The target is an HTH cro/C1-type domain-containing protein.

Target sequence: MTPFGRRMRELRAARGATLTEMATAIGVSPTYLSALETGKRGKPTWALVQRIIAYFNVIWDEAEDLQRLAEVSHPRVTVDTAGLSPEATELANLLAVEIAHLPPEAVAELLGRLKILRKRA

Starting binder: SSLSREEKIALYKKRIAYAIFEYEEAERNLRKYTKKFAASGGGDKDAWKKVGETIELLLMWEEHIRSLKRLLRALQA

Predicted structure:
């Protein structure tokens, strides 16, 4: 569901680790870890992300990707467009209404375009 | 990533400091649980379970610290 939860499930599955084994190792309940994987829980703390990085012993780009994914894994977001352009306000409101109805490939395309434009900021 | 070399160095210094903190906490806990288990004459099953879990945690953080320090040295080279 969230980008972080999906990546964490992938890494745990690749190790053949159970939720209970991983939860014990990183100091959280299996219920909490399950909720984090499925996207029912929001952004993990920085400290928890470090424990997960250490658990998988990922380094360089993999560690940076996990940290970055955690930063964008708030499943409920608010966009405050007060004082921004009319286009910014329209864009935010259209996304809020339409994002659940867009096919996955359209969402992936929009995300890719946004990342390109962000680099110019 | 848009982080400068200096920002990456600062990031990995912070990660190393946190990992050392976790390692030191695990060391203190290992001493505590080992003493508790010994004082029970081997009867405290919860303390024994925590000894094993804490040893695994020490090994995890030790390996991770080693990896992080290698990366920091590479960034500073």
């Amino acid at each position: 569901m969230t980008p972080f939860g999906r990546r964490m499930r992938e890494l745990r599955a690749a190790r053949g680790a159970t939720l209970t084994e991983m939860a014990t190792a990183i100091g959280v309940s299996p219920t909490y870890l399950s909720a984090l994987e499925t996207g029912k829980r929001g952004k993990p703390t920085w400290a928890l992300v470090q424990r997960i990085i250490a658990y998988f012993n990922v380094i360089w780009d993999e560690a940076e990707d996990l940290q970055r994914l955690a930063e964008v894994s708030h499943p409920r977001v608010t966009v405050d467009t007060a004082g921004l352009s009319p286009e910014a306000t329209e864009l935010a409101n259209l996304l809020a209404v339409e994002i659940a109805h867009l096919p996955p490939e359209a969402v992936a395309e929009l995300l890719g375009r946004l990342k390109i434009l962000r680099k110019r900021a | 990533s848009s982080l400068s070399r200096e920002e990456k160095i600062a990031l990995y210094k912070k990660r190393i400091a946190y990992a050392i903190f976790e390692y030191e906490e695990a060391e203190r806990n290992l001493r505590k649980y080992t003493k508790k288990f010994a004082a029970s004459g081997g009867g405290d099953k919860d303390a024994w379970k925590k000894v094993g879990e804490t040893i695994e945690l020490l090994l995890m953080w030790e390996e991770h610290i080693r990896s992080l320090k290698r990366l920091l040295r590479a960034l500073q080279a």

All structures and effects on binding described here come from computational prediction, not from laboratory measurement.

## Design 1: Y18F

Y18F: a better predicted binder than the start. On the binder's first helix, either ring lies against target W46, A47 and Q50, so the hydroxyl looks unnecessary. Elsewhere, binder Y12 gains a hydrogen bond to the backbone of target W60, and binder S67 gains one to target N57, which may reflect better seating overall. F18 is kept, and this design becomes the reference, the best so far and the base for the next substitution.

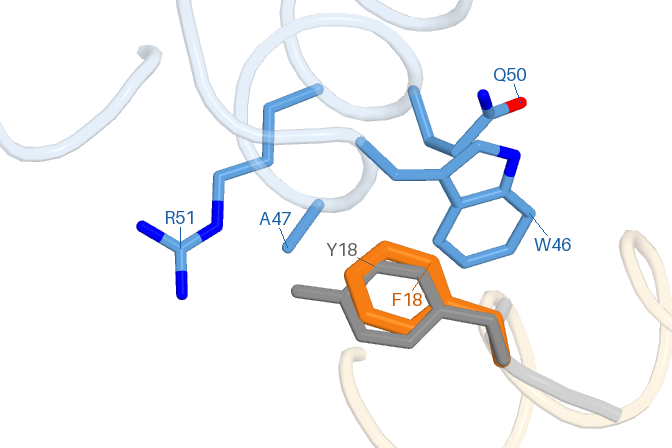
Y18F beside target W46, A47, Q50 and R51, with the old side chain gray, the new one orange and target residues blue. In every panel, a dashed line is a polar contact in that particular model; a bond that most other predictions lack is treated as absent in the text.

## Design 2: H64R

With H64R, the design is predicted to bind about as well as the reference. Binder H64, on the second helix, rests against target I53 and A54 and hydrogen-bonds to N57. Arginine keeps A54 and bonds to the backbone of target V58 instead, while binder E63 and S67 lose their hold on N57. New packing of binder F18 on target R51 and binder L57 on target A25 may help even out the trade. H64 stays.

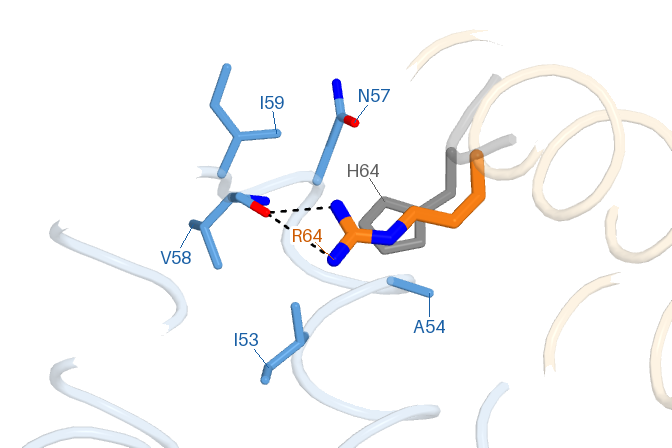
H64R with target I53, A54, N57, V58 and I59.

## Design 3: L57I

L57I seems to enhance predicted affinity. Leucine at this second-helix position only grazes target A25, and isoleucine, which branches closer to the backbone, only grazes T24 and A25. Binder H64 adds packing against target N57, but the local contacts do little to explain the gain. I57 joins F18 in the reference.

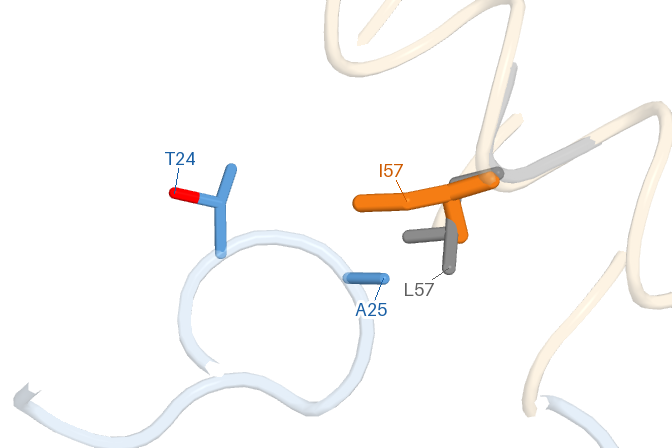
L57I next to target T24 and A25.

## Design 4: H64L

H64L: a far worse binder in the prediction. Leucine still touches target A54, but gives up I53 and N57, and its side chain cannot hydrogen-bond. The bonds from binder Y12 to the target W60 backbone, binder R15 to target Q50 and binder S67 to target N57 also disappear. A polar group at position 64 may therefore help position the wider interface. The reference is unchanged.

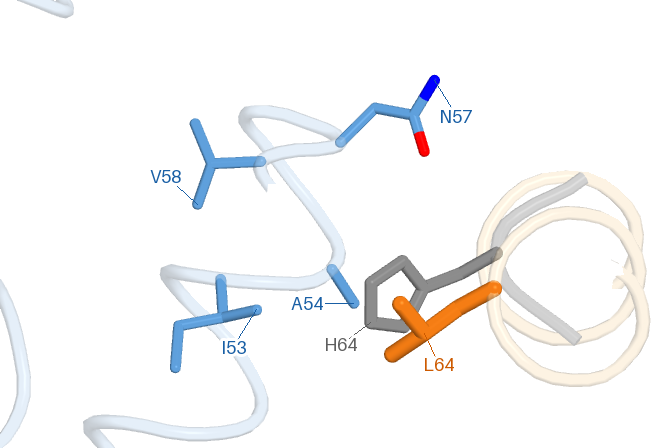
H64L with target I53, A54, N57 and V58.

## Design 5: K14N

K14N is expected to make the design bind worse. Lysine on the binder's first helix lies against target W46, whereas asparagine hardly reaches it. Lysine's charge sits at the end of a long hydrocarbon stem, and that stem probably suits the indole ring better than a short polar amide does. Binder I57 picks up contact with target A25, apparently without compensating, so K14 stays.

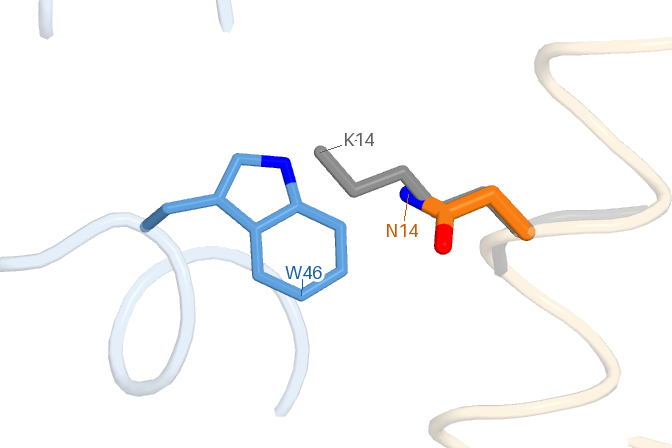
K14N beside target W46.

## Design 6: E63N

E63N seems to leave modelled affinity intact. Binder E63, on the second helix, both touches and hydrogen-bonds to target N57, while the shorter asparagine makes only glancing contact. That bond may be dispensable because binder H64 and S67 also engage N57. The reference keeps E63.

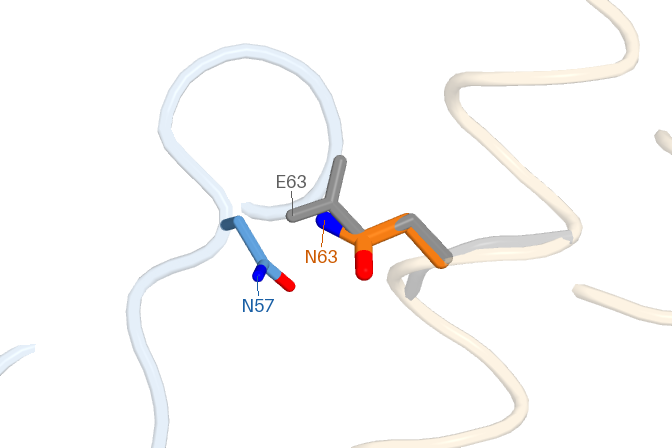
E63N beside target N57.

## Design 7: F18L

F18L: a much weaker predicted binder. Leucine maintains contact with target W46 and Q50 but loses A47, and binder I57 gains contact with target A25. Tyrosine and phenylalanine both reach A47, which suggests that this patch of target helix needs a broad aromatic ring and that hydrophobicity alone falls short. F18 is retained.

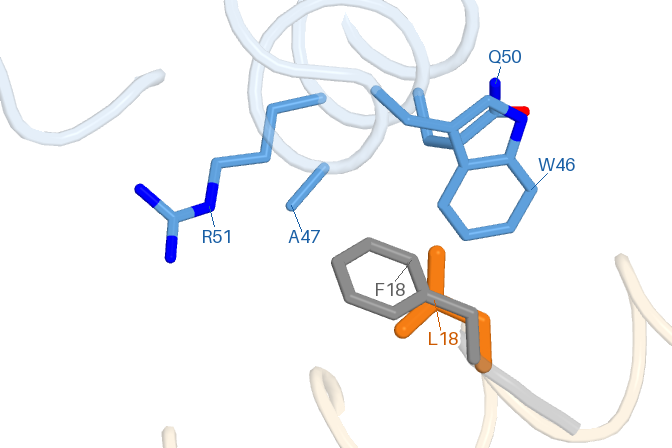
F18L with target W46, A47, Q50 and R51.

## Design 8: H64K

The prediction for H64K is that the design binds worse. Like arginine, lysine touches target A54 and bonds to the V58 backbone, giving up histidine's contacts with I53 and N57. Binder E63 also lets go of target N57, and binder Y12 loses its bond to the target W60 backbone. Retaining a hydrogen bond may be why lysine costs less than leucine, but the reference keeps histidine.

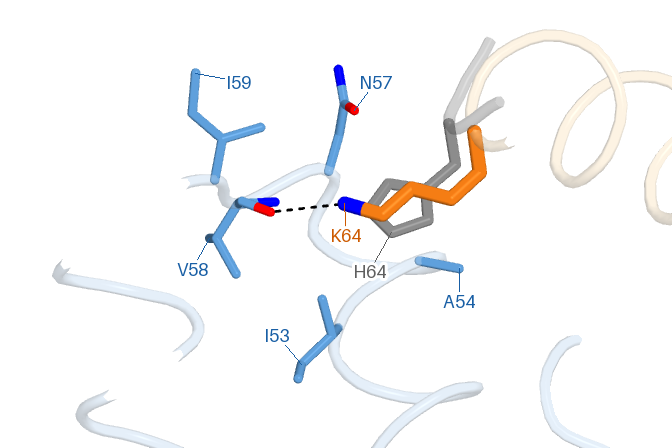
H64K with target I53, A54, N57, V58 and I59.

## Design 9: H64I

H64I seems to diminish predicted affinity sharply. The binder cannot be placed reliably on the target, so there are no new contacts to interpret. Isoleucine lacks both the flat ring and the nitrogens that histidine presents to target I53, A54 and N57, a plausible cause given the leucine result. The substitution is dropped.

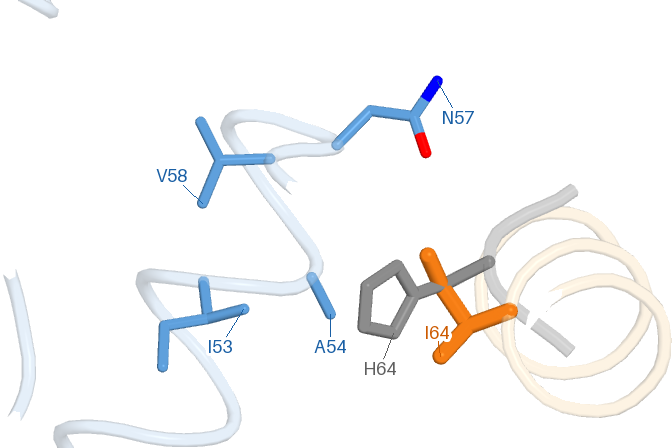
H64I with target I53, A54, N57 and V58.

## Design 10: H64V

H64V: a far worse computed binder. Of histidine's partners, the small valine reaches only target A54, and binder E63 and S67 lose their bonds to target N57 as well. Leucine, isoleucine and valine together suggest that a purely aliphatic side chain cannot serve this spot, where a target helix gives way to a loop with polar groups to satisfy. H64 remains.

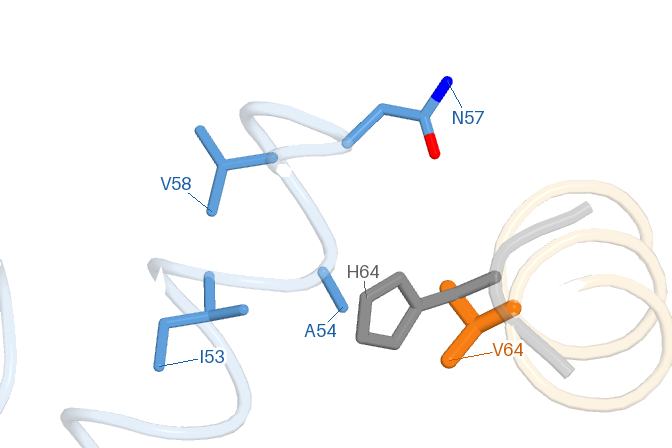
H64V with target I53, A54, N57 and V58.

## Design 11: L3V

With L3V, the design is modelled as binding much as before. Position 3 lies in a loop near the binder's N-terminus, and neither side chain makes lasting contact with the target. Binder I57 gains packing on target A25 and binder H64 loses its packing on target N57, with no evident net effect. The reference keeps L3.

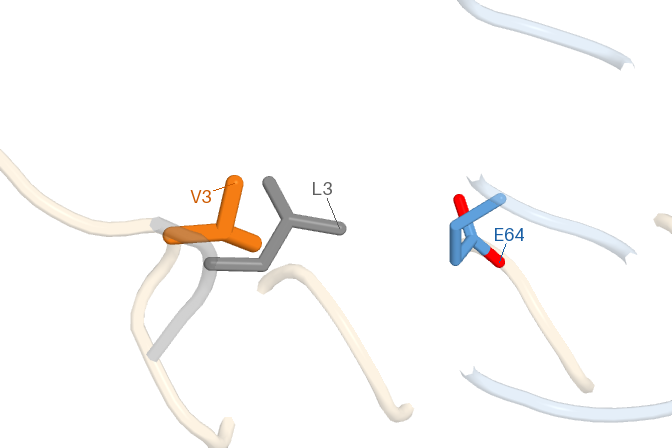
L3V shown with target E64.

## Design 12: W61L

W61L seems to cut expected affinity severely. Binder W61, on the second helix, lies against target R51 and A54, and a broad indole is well suited to covering an arginine side chain and an alanine methyl. With leucine, no trustworthy bound arrangement emerges, so lost surface coverage is only a likely explanation. W61 stays.

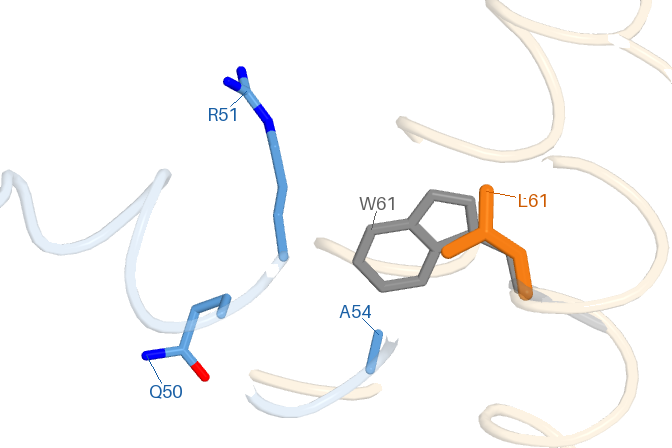
W61L with target Q50, R51 and A54.

## Design 13: E53F

E53F: a worse binder by prediction. Glutamate on the binder's second helix touches target T24. Phenylalanine touches both T24 and A25, while binder H64 loses its packing against target N57. A bulky ring here may shift the helix unfavorably, though the contacts do not settle the cause. Extra local contact is no guarantee of improvement, and E53 is kept.

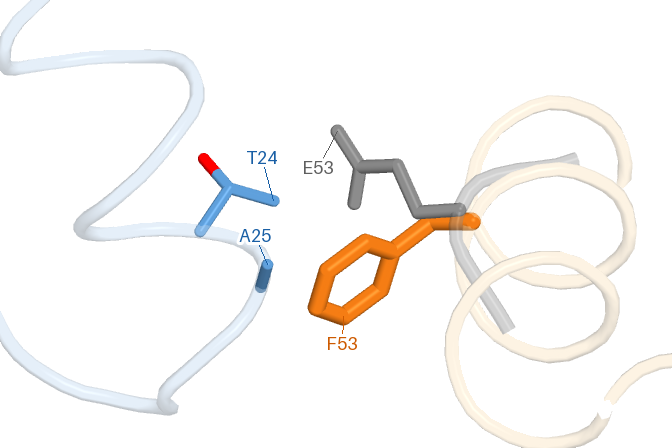
E53F next to target T24 and A25.

## Design 14: L71A

L71A is predicted to make the design bind far better. Leucine, late in the binder's second helix, contacts target loop residues I59 and W60. Alanine keeps only W60, but binder Y12 now settles against target I59, and binder I57 against target A25. The likely reading is that leucine crowds the loop, while a small, helix-friendly alanine lets both binder helices fit more closely. A71 is carried forward with F18 and I57 as the new reference.

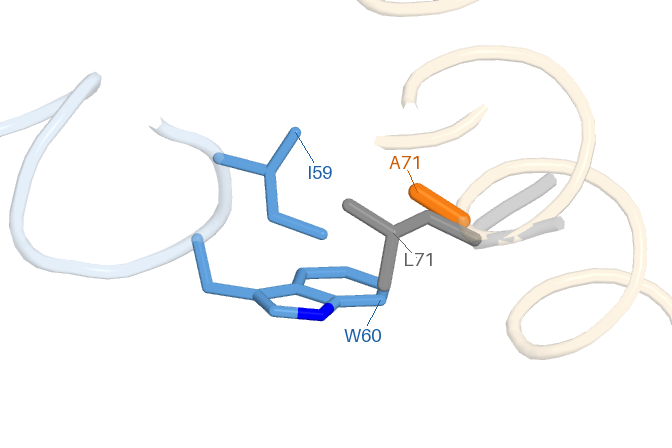
L71A beside target I59 and W60.

## Design 15: E22Q

E22Q seems to leave computed affinity where it is. Binder E22, on the first helix, forms a salt bridge with target R51. The similarly sized but neutral glutamine only brushes R51, while binder F18 gains contact with that arginine. Either the charge pair contributes little or the new packing offsets its loss. The reference keeps E22.

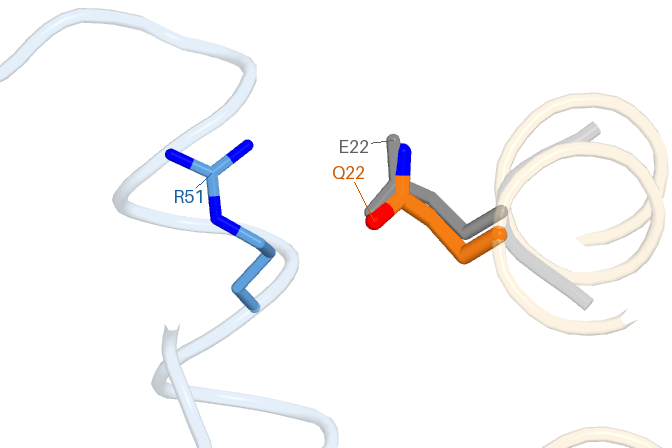
E22Q beside target R51.

## Design 16: E22F

E22F: a much poorer predicted binder. The salt bridge to target R51 is gone, and the binder sits differently, with phenylalanine against target Q50 and Q67. Since glutamine loses the same bridge without a clear penalty, the large nonpolar ring is the more probable trouble, perhaps because it fits badly in the original arrangement. E22 stays.

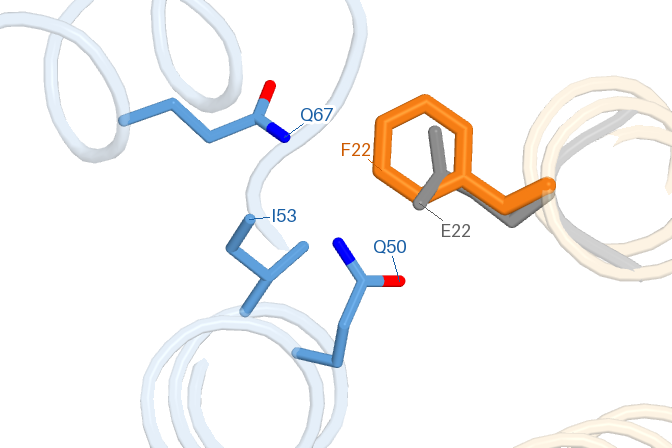
E22F with target Q50, I53 and Q67, the old binder laid onto the new pose.

## Design 17: E63D

With E63D, the design is expected to bind no differently. Aspartate keeps the negative charge but is a methylene shorter, and the hydrogen bond and packing with target N57 dwindle to a faint touch. This agrees with E63N in suggesting that binder position 63 need not reach N57. The reference is unchanged.

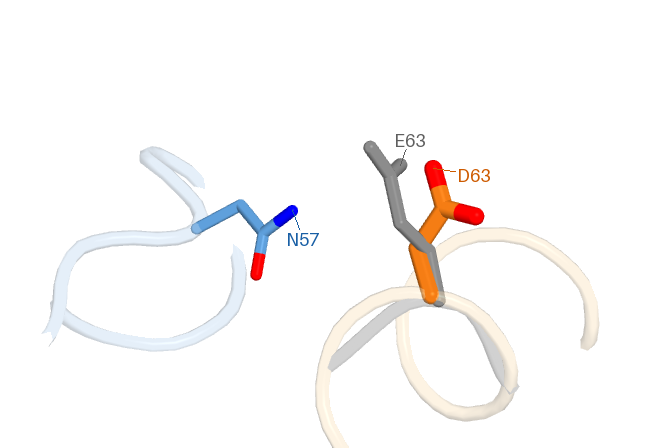
E63D beside target N57.

## Design 18: R15K

R15K seems to preserve predicted affinity. On the binder's first helix, lysine reproduces arginine's hydrogen bond to target Q50 and its salt bridge with target E64, so either long cation appears adequate. Binder Y12 loses its packing on target I59 and its bond to target E64 at no clear cost, a hint that the I59 contact alone does not explain the L71A gain. R15 is retained.

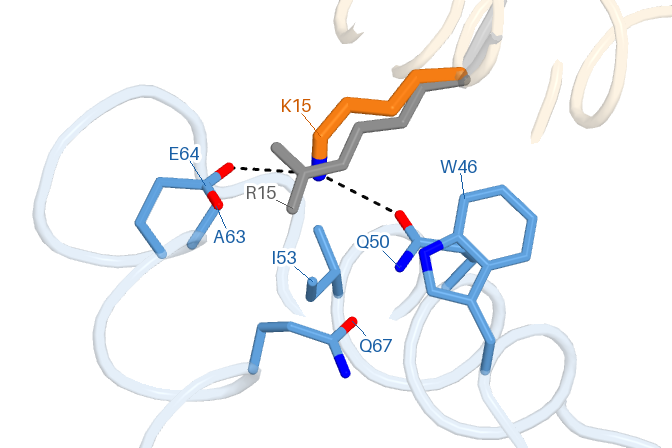
R15K with nearby target residues, including Q50 and E64.

## Design 19: K14I

K14I: essentially no change in predicted binding. Isoleucine lies against target W46 as lysine does, despite having no charge. Set beside the weaker K14N, this supports the idea that binder position 14 mainly supplies nonpolar surface to the indole. The reference keeps K14.

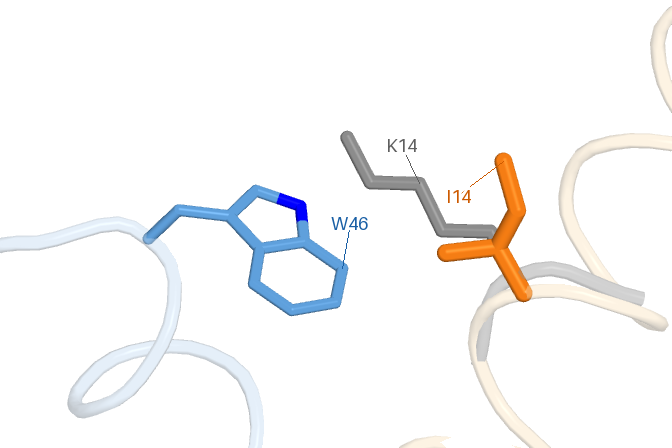
K14I beside target W46.

## The best design and what the target favors

The best design is design 14, which carries Y18F, L57I and L71A. It is predicted to bind far better than the start, and its interface is modelled with confidence.

Final binder: SSLSREEKIALYKKRIAFAIFEYEEAERNLRKYTKKFAASGGGDKDAWKKVGETIEILLMWEEHIRSLKRALRALQA

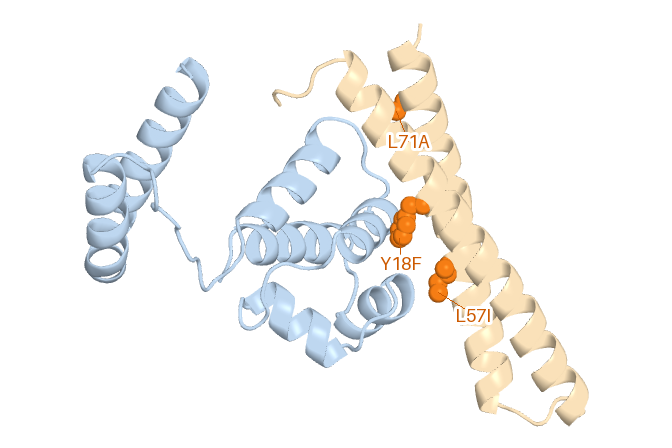
The final complex, with the target pale blue, the binder pale orange and the side chains from Y18F, L57I and L71A as orange spheres.

The predictions favor an interface carried by rings at binder positions 18, 61 and 64, laid along the target from W46 to N57. Phenylalanine is the best residue tried at 18, and tryptophan far outperforms leucine at 61. At 64, histidine combines packing with a hydrogen bond, and only arginine matches it among the replacements tried. Facing target I59 and W60, binder position 71 does much better with a small alanine than with leucine, and isoleucine is preferred to leucine at binder position 57, near target A25.

Around that core, the predictions favor a side chain with enough hydrocarbon at binder position 14 to cover target W46, and accept arginine or lysine at 15, opposite target Q50 and E64. Binder position 22 tolerates glutamate or glutamine, and 63 tolerates shorter polar residues. On the binder, they argue against leucine at 18 or 61, aliphatic residues or lysine at 64, asparagine at 14, and phenylalanine in place of the glutamates at 22 and 53.